What makes a minibinder better against D,D-heptose 1,7-bisphosphate phosphatase?

The target is D,D-heptose 1,7-bisphosphate phosphatase, and the binder is a 75-residue minibinder.

Target sequence: MADKISAVFLDRDGVVNKKIEMDYVKKWDEFEFLPDAISAIKLINDKNIPVYLITNQSGIGRGKMTQKALDIVHQKMGGALAKEGAHIDEIFVCPHAPEDNCDCRKPKPGLLLQAKEKYPEIDFKNSWFIGDSQIDVEAGKAVGCRTYLLKTSESLMKVVESLNL
Starting binder sequence: QKKYYYAEADASDLEGKEDPFVSLYAYKNEDRPGIYRAFLFFVVDGEYIQVRVDVDKEELEKIVKAFGVELEEVN

Predicted structure:
């Protein structure tokens, strides 16, 4: 008998919001939700399944933006979600550049392990990780998550509906 | 009780502050009836203060009143 889904992990850029080609979201004006991202998150919330973001933000480590700037973006993202009746339960961020050789930057699973440490009830084998890059799939598989590689042509809402949560 | 709350003031209301805003959003804590997990961003004496607190609705209202913004409710 299959267990209930324990958590949904989402990448941020390319899953929740539009990627900026060859650049970073550095301020709220540069953040744009993908068309059905809010409704997808709301669907997961309505199932009483926690939603966590797992995001590489190397713009901080490269000196292109500050942690404070990212905190402002995430505060405004959270407000916009709440205005539409949705929420993200926690955001886990790797601020490092690739050359920093940290333990948290995807495809390493360090952010997922931080989530498990903070929320010990997370059961990875009964959790989904949805991302738009192979580094998300690799990170999720490293801890035993179910993984979904979101294609540019796909709707996050349609994918979430298909996961039978 | 409502599941979500939010409050926000735009930068034009926050005199003399670089990139200023007052923001709150909150969602219901499923484990503690009547308690919300609230995320607050304030400017005090030119410094941003970001806090996460678990509070009831009365406390949310006191917070937003102190900063002169309106609390909005969402189901």
């Amino acid at each position: 008998m299959a267990d209930k889904i324990s958590a949904v992990f989402l990448d941020r850029d390319g899953v929740v919001n539009k990627k900026i080609e060859m650049d970073y979201v550095k301020k709220w004006d540069e953040f744009e939700f993908l068309p059905d991202a809010i409704s997808a998150i709301k669907l997961i919330n309505d199932k009483n399944i926690p939603v966590y973001l797992i995001t590489n933000q190397s713009g901080i480590g490269r000196g292109k933006m500050t942690q404070k700037a990212l905190d402002i973006v995430h505060q405004k993202m959270g407000g916009a979600l709440a205005k539409e009746g949705a929420h993200i339960d926690e955001i886990f961020v790797c601020p490092h550049a690739p050359e920093d050789n940290c333990d948290c930057r995807k495809p390493k699973p360090g952010l997922l392990l931080q989530a498990k440490e903070k929320y010990p009830e997370i059961d990875f084998k009964n959790s989904w990780f949805i991302g738009d890059s192979q580094i998300d799939v690799e990170a999720g598989k490293a801890v035993g998550c179910r993984t979904y590689l979101l294609k540019t042509s796909e709707s996050l809402m349609k994918v979430v509906e298909s996961l039978n949560l | 009780q409502k599941k979500y709350y939010y409050a926000e003031a735009d930068a034009s209301d926050l005199e003399g502050k670089e990139d200023p805003f007052v923001s709150l959003y909150a969602y219901k804590n499923e484990d503690r009836p009547g308690i919300y997990r609230a995320f607050l961003f304030f400017v005090v004496d030119g410094e941003y203060i970001q806090v996460r607190v678990d509070v009831d609705k009365e406390e949310l209202e006191k917070i937003v009143k102190a900063f002169g913004v309106e609390l909005e409710e969402v189901n």

Every structure and every binding outcome below is a computed estimate, not a measurement, and would need experiments to confirm it.

The first mutant is K2R/F39H/R52L, made on the starting design. Lys2 sits in a loop near the binder's N-terminus and has no steady contact with the target. Phe39, on strand 3, uses its backbone to hydrogen-bond with the target's Gln75. Arg52, on strand 4, forms a salt bridge with the target's Glu90 but also lies close to Lys118, which has the same charge. When K2R/F39H/R52L is introduced into the starting design, predicted binding to the target is improved, so this triple mutant becomes the parent. Arg2 now hydrogen-bonds to the backbone of the target's Asn45 and to Asn48, and it rests against Asn45 and His87. His39 keeps the backbone hydrogen bond to Gln75, while Leu52 has no steady contact. The new Arg2 contacts probably help, but the three substitutions came together and can't be credited separately.

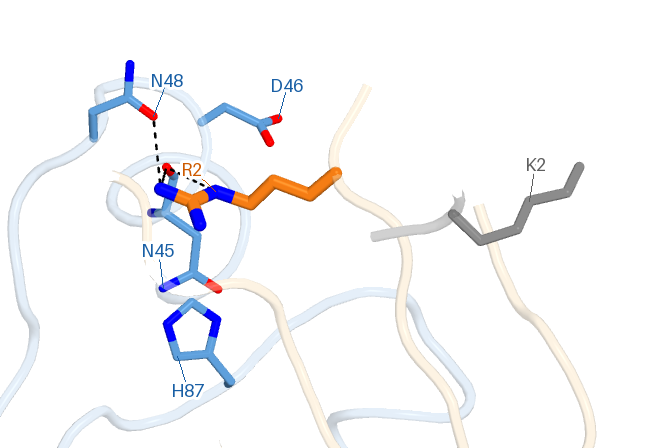
K2R with the old binder laid onto the new pose, old side chain gray, new one orange, and the target's Asn45, Asp46, Asn48 and His87 in blue. Dashes in these pictures mark polar contacts in a single prediction; the description keeps to bonds found in a majority of the models.

Y6F changes a strand 1 residue. In the parent, Tyr6 lies against the target's Lys83. Once Y6F is made, the binder is predicted to grip the target more loosely than the parent does, so the parent stays. Phe6 still covers Lys83 and also reaches Gly79, and the binder's Asn75 picks up contact with Gly85. The listed contacts don't explain the loss. The substitution removes only a hydroxyl, so some polarity at the ring's edge may matter here.

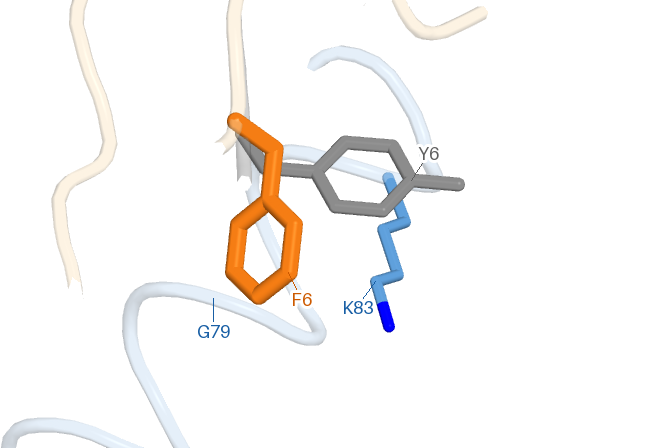
Y6F beside the target's Gly79 and Lys83.

F41D is a substitution on strand 3. Phe41 packs against the target's Asp71, Ile72 and Gln75. F41D is predicted to weaken binding to the target by a large margin, and the parent is kept. Asp41 touches only Gln75. Elsewhere, the binder's Phe21 loses Lys76 and Ser23 loses its packing on Gln75, while Asp31 ends up near the target's Glu121, a like charge. Gln50 does gain a hydrogen bond to the backbone of Asp71. The likely problem is a negative charge placed in a spot that already has the target's Asp71 nearby.

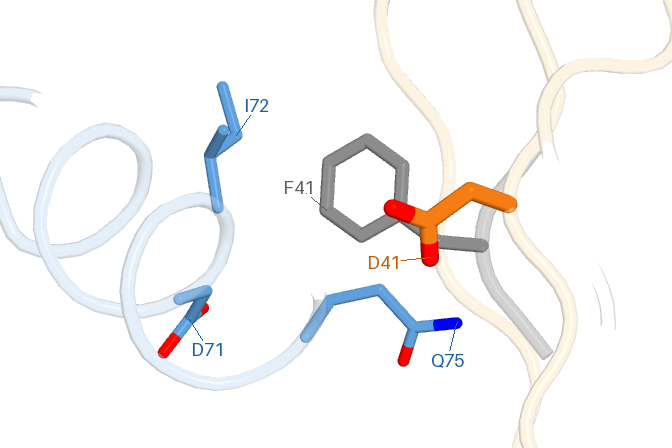
F41D beside the target's Asp71, Ile72 and Gln75.

Y4L goes back to strand 1. Tyr4 packs against the target's Ala82, Gly85, Ala86 and His87, and its side chain hydrogen-bonds to the backbone of Gly85 and to His87. For the Y4L mutant, predicted affinity for the target is lower than the parent's, so it isn't carried forward. Leu4 keeps Ala82, Gly85 and Ala86 but loses His87 and both hydrogen bonds. The pose shifts too: Arg2 trades its hydrogen bonds to Asn45 and Asn48 for a salt bridge with Asp46 and a hydrogen bond to the backbone of Gly85, Tyr6 reaches Ala82, and Phe21 loses Lys76. The simplest inference is that leucine supplies the grease but can't make tyrosine's hydrogen bonds.

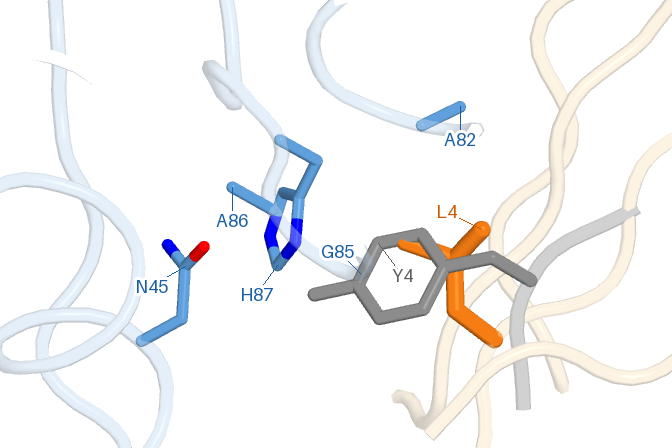
Y4L beside the target's Asn45, Ala82, Gly85, Ala86 and His87.

Y6W puts a larger aromatic where Tyr6 covers the target's Lys83. Y6W leaves the binder's predicted hold on the target much looser than the parent's, and the parent stands. Trp6 still packs against Lys83, but three neighbors lose contacts: Phe21 with Lys76, and both Ser23 and Tyr25 with Gln75. The extra bulk may be disturbing the surrounding fit, though that is only an inference.

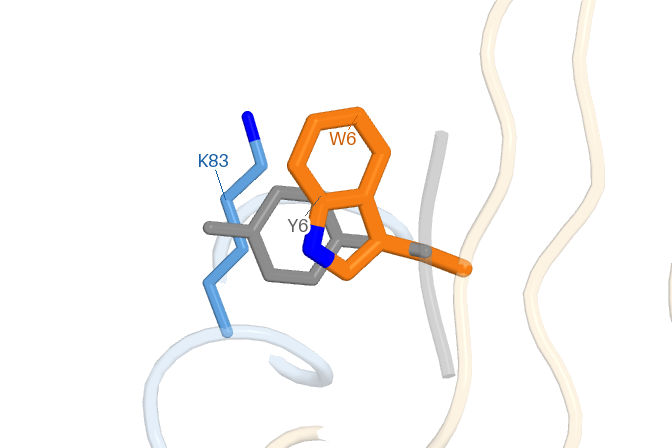
Y6W beside the target's Lys83.

Y6Q swaps the same tyrosine, again starting from its packing on Lys83, for a polar side chain with no ring. It is Y6Q whose consequences for binding are estimated here, and predicted binding worsens greatly, so the parent is unchanged. Gln6 makes only marginal contact with Lys83, and the binder settles in a different pose. Losing the aromatic surface over Lys83 is a plausible cause, but the changed pose makes it hard to be sure.

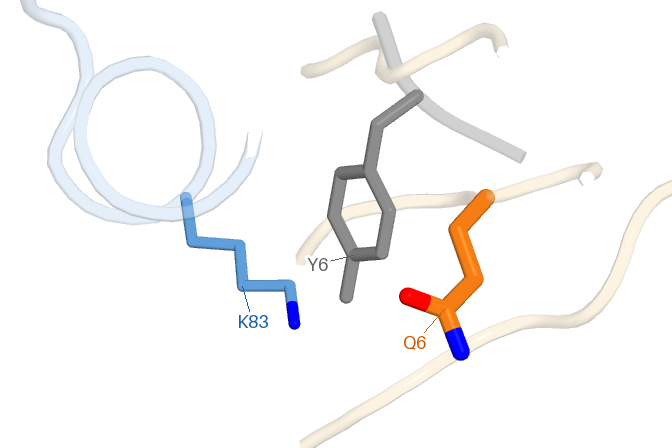
Y6Q beside the target's Lys83.

Y6L/E8R/F41I combines three positions. Tyr6 packs on Lys83, Glu8 on strand 1 lightly brushes the same lysine, and Phe41 covers Asp71, Ile72 and Gln75. When Y6L/E8R/F41I is introduced into the parent, predicted binding is weakened severely, and the parent remains. The model can't place this mutant reliably on the target, so there are no new contacts to interpret. Arg8 would bring positive charge toward Lys83, which may hurt, but nothing here separates the three substitutions.

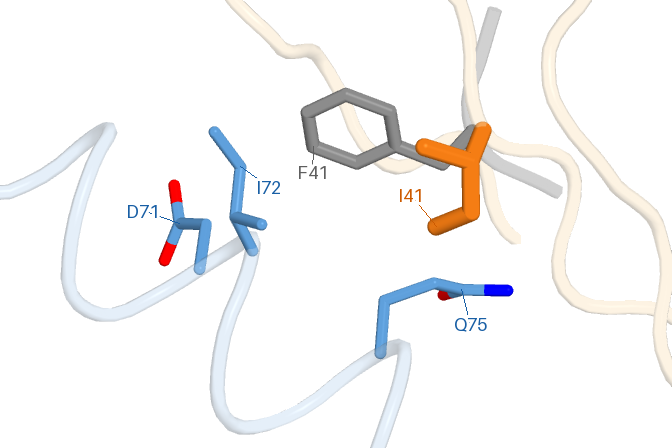
F41I laid onto the earlier design's pose, beside the target's Asp71, Ile72 and Gln75.

Y25E is on strand 2. In the parent, Tyr25 lies across the target's Gln75, Gly78, Gly79 and Ala82. Once Y25E is made, the binder is predicted to grip the target far more loosely than the parent does, and the substitution is dropped. Glu25 just grazes Gly78 and Gly79. Tyr6 gains a hydrogen bond to Gln75, Val22 packs on Gln75 and Val74 on Ala82, but Tyr4 loses its hydrogen bond to the backbone of Gly85, Phe21 loses Lys76, and His39 loses its backbone hydrogen bond to Gln75. A charged side chain with no ring is probably a poor cover for this small, mostly nonpolar patch.

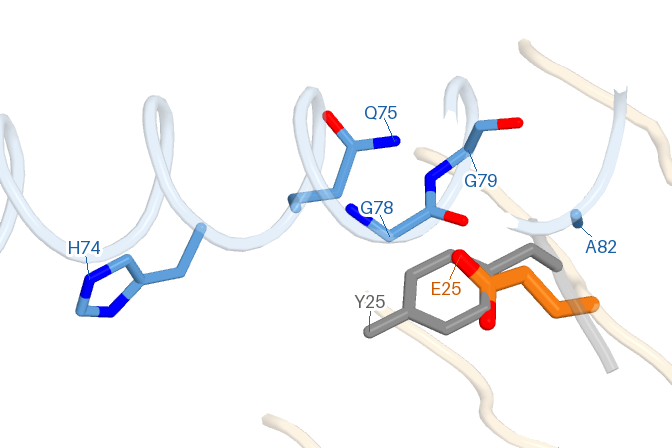
Y25E beside the target's His74, Gln75, Gly78, Gly79 and Ala82.

F21E/Y25W/R37N touches a loop and two strands. Phe21, in the loop, packs on the target's Lys76; Tyr25 covers Gln75, Gly78, Gly79 and Ala82; Arg37, on strand 3, only skims Tyr119. F21E/Y25W/R37N is predicted to weaken binding to the target heavily, so the parent stays in place. Trp25 keeps all four of Tyr25's contacts, while Glu21 and Asn37 have no steady ones. Leu52 now packs on Glu90 and Asn75 on Gly85, but Tyr4 loses its hydrogen bond to the backbone of Gly85 and His39 loses its backbone hydrogen bond to Gln75. The contacts don't show which substitution is responsible.

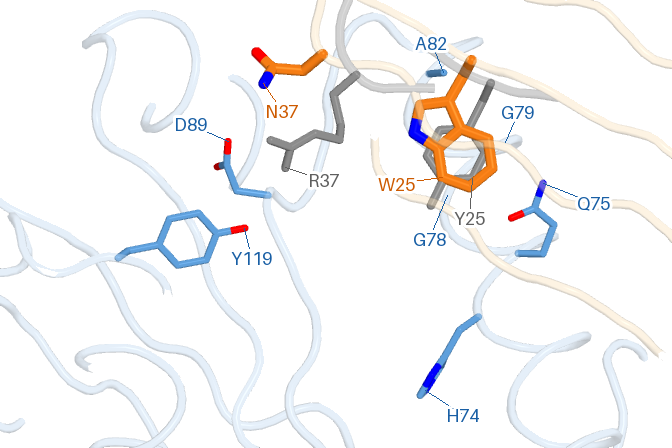
Y25W and R37N beside the target's His74, Gln75, Gly78, Gly79, Ala82, Asp89 and Tyr119.

Y4L/F41H/V74T includes a substitution already seen alone. Tyr4 packs on Ala82, Gly85, Ala86 and His87 and hydrogen-bonds to the backbone of Gly85 and to His87; Phe41 covers Asp71, Ile72 and Gln75; Val74, on strand 5, packs on Lys83. For the Y4L/F41H/V74T mutant, predicted affinity for the target is far lower than the parent's, and the parent is retained. No trustworthy placement comes out of the model, so the new contacts are unknown. Y4L alone is already predicted to cost binding, but the shares of F41H and V74T can't be told.

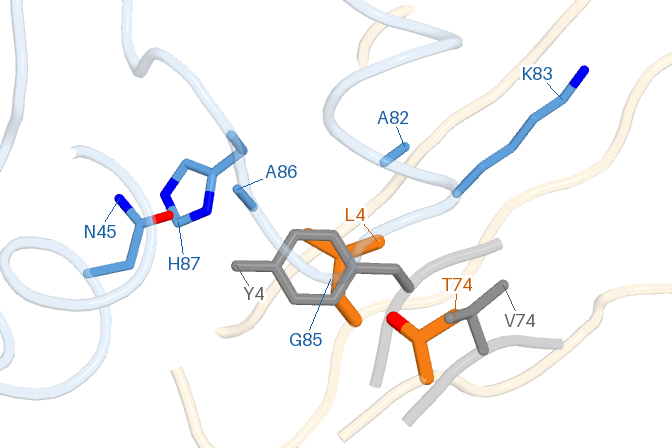
Y4L and V74T beside the target's Asn45, Ala82, Lys83, Gly85, Ala86 and His87.

F41S replaces the ring that packs on Asp71, Ile72 and Gln75 with a small, neutral side chain. F41S leaves the binder's predicted hold on the target about as it was, so the parent isn't replaced. Ser41 touches only Gln75, and Phe21 loses Lys76, but Gln50 gains a hydrogen bond to the backbone of Asp71. That gain may offset the lost packing.

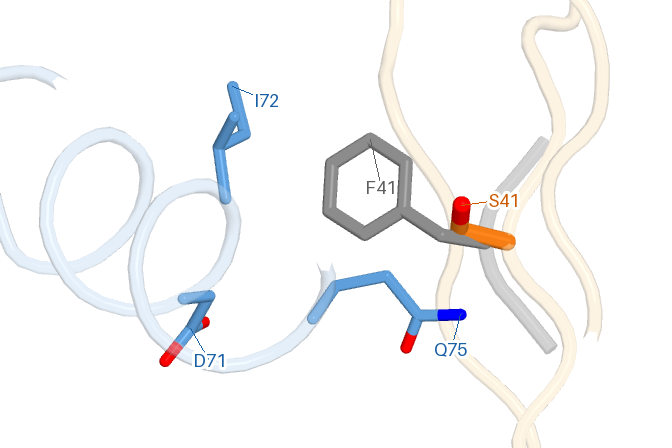
F41S beside the target's Asp71, Ile72 and Gln75.

Y25N/E30T/V74L changes Tyr25, which covers Gln75, Gly78, Gly79 and Ala82; Glu30, a loop residue resting on the target's Asn48; and Val74, which packs on Lys83. It is Y25N/E30T/V74L whose consequences are estimated here, and predicted binding worsens greatly, leaving the parent as it was. Asn25 keeps only Ala82. Thr30 hydrogen-bonds to Asn48, and Leu74 reaches both Ala82 and Lys83. Phe21 loses Lys76, Ser23 its packing on Gln75, and His39 its backbone hydrogen bond to Gln75. Losing the ring at position 25 is a likely contributor, since the other two new residues still make contacts, but the trio isn't separated.

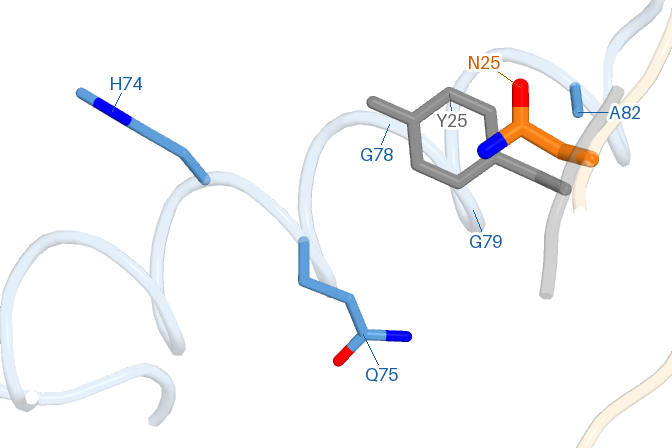
Y25N beside the target's His74, Gln75, Gly78, Gly79 and Ala82.

Y6K/E8D/Y48N starts from Tyr6 packed on Lys83, Glu8 lightly touching Lys83, and Tyr48, on strand 4, packed on the target's Lys68. When Y6K/E8D/Y48N is introduced into the parent, binding is predicted to be far weaker, and the parent is kept. Once more the model offers no dependable pose. Lys6 would face Lys83 with a like charge, a plausible source of trouble, but the individual effects stay unresolved.

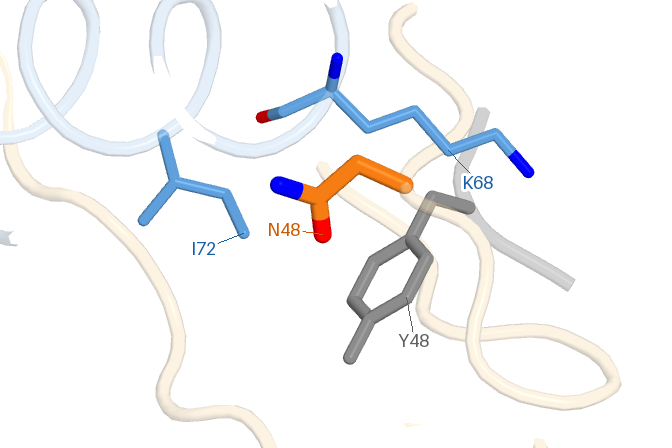
Y48N laid onto the earlier design's pose, beside the target's Lys68 and Ile72.

Y4R replaces the tyrosine that packs on Ala82, Gly85, Ala86 and His87 and hydrogen-bonds to His87 and the backbone of Gly85. Once Y4R is made, the binder is predicted to hold the target much more loosely than the parent does, so it goes no further. Arg4 forms a salt bridge with Asp46, hydrogen-bonds to the backbone of Gly85 and packs on Gly85, but it gives up Ala82, Ala86 and His87. Phe21 also loses Lys76, and Ser23 its packing on Gln75. A salt bridge apparently doesn't make up for the lost aromatic packing.

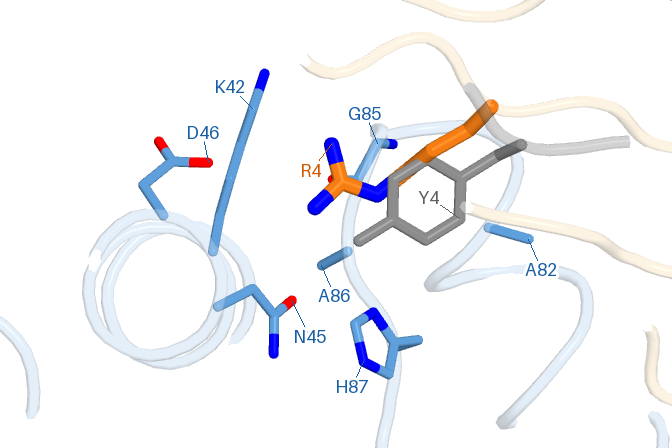
Y4R beside the target's Lys42, Asn45, Asp46, Ala82, Gly85, Ala86 and His87.

Y6Q/Y27T/L40Q changes Tyr6 on Lys83, Tyr27 on strand 2, which packs on the target's His87, and Leu40 on strand 3, which has only slight contact with Gln75. Y6Q/Y27T/L40Q is predicted to weaken binding to the target strongly, and the parent stays. Gln6 hardly meets Lys83, Thr27 packs on Lys83 and Gly85 instead of His87, Gln40 has no steady contact, and the pose is different. Y6Q alone already carries a large predicted loss, so the other two can't be judged.

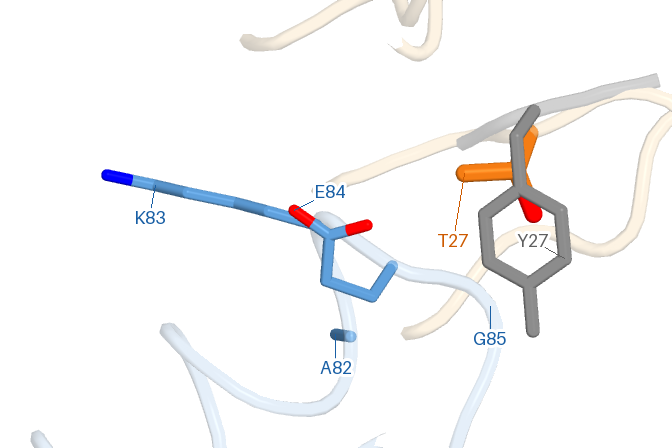
Y27T with the old binder laid onto the new pose, beside the target's Ala82, Lys83, Glu84 and Gly85.

F41M puts a flexible, nonpolar side chain where Phe41 covers Asp71, Ile72 and Gln75. For the F41M mutant, predicted affinity for the target is higher than the parent's, and it becomes the new parent. Met41 keeps Ile72 and Gln75 but not Asp71, and Gln50 hydrogen-bonds to the backbone of Asp71. Phe21 loses Lys76 and Ser23 its packing on Gln75. F41S gains the same Gln50 hydrogen bond, so the nonpolar contact with Ile72 is a likely reason for methionine's advantage.

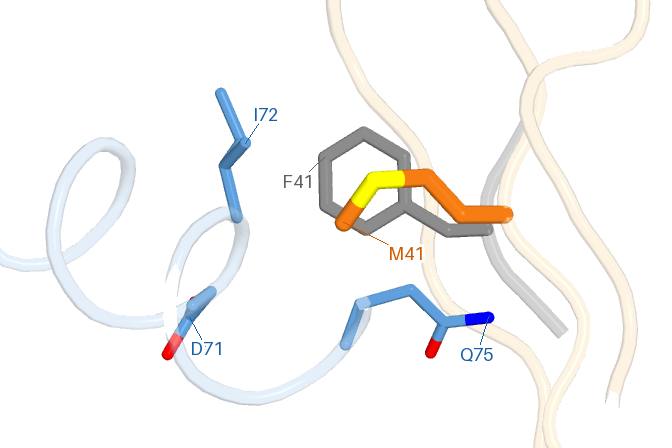
F41M beside the target's Asp71, Ile72 and Gln75.

The best design overall is therefore the starting binder with K2R, F39H, F41M and R52L, and its predicted binding is far better than the start's.

Final binder sequence: QRKYYYAEADASDLEGKEDPFVSLYAYKNEDRPGIYRAHLMFVVDGEYIQVLVDVDKEELEKIVKAFGVELEEVN

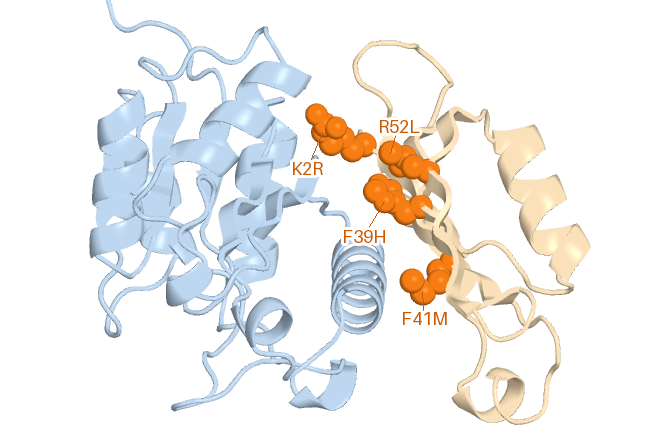
The whole final complex, target pale blue and binder pale orange, with the side chains that differ from the start as orange spheres.

So what does this target want from a binder, as far as the predictions go? They favor tyrosine at position 4, where it can both pack on Ala82, Gly85, Ala86 and His87 and hydrogen-bond; leucine and arginine each lose out there. They also favor tyrosine at position 6 over Lys83: phenylalanine, tryptophan and glutamine all do worse, so neither a ring alone nor polarity alone is enough.

Position 25 calls for a broad aromatic over Gln75, Gly78, Gly79 and Ala82. Glutamate fails there by itself, while tryptophan and asparagine appear only in combinations, so their own effects stay open. Position 41, by Ile72 and Gln75, prefers a flexible nonpolar side chain: methionine beats phenylalanine, serine roughly matches it, and aspartate, an acid close to Asp71, is the one to avoid.

Arginine at position 2 is promising for its hydrogen bonds at Asn45 and Asn48, but it arrived with F39H and R52L, so its share is unproven. In the final model, Gln50 also hydrogen-bonds to the backbone of Asp71, Ser23 to Gln75, and Glu8 forms a salt bridge with Lys83. Those look worth keeping, as do Tyr27 on His87 and Tyr48 on Lys68 and Ile72, though no substitution tests any of these five alone.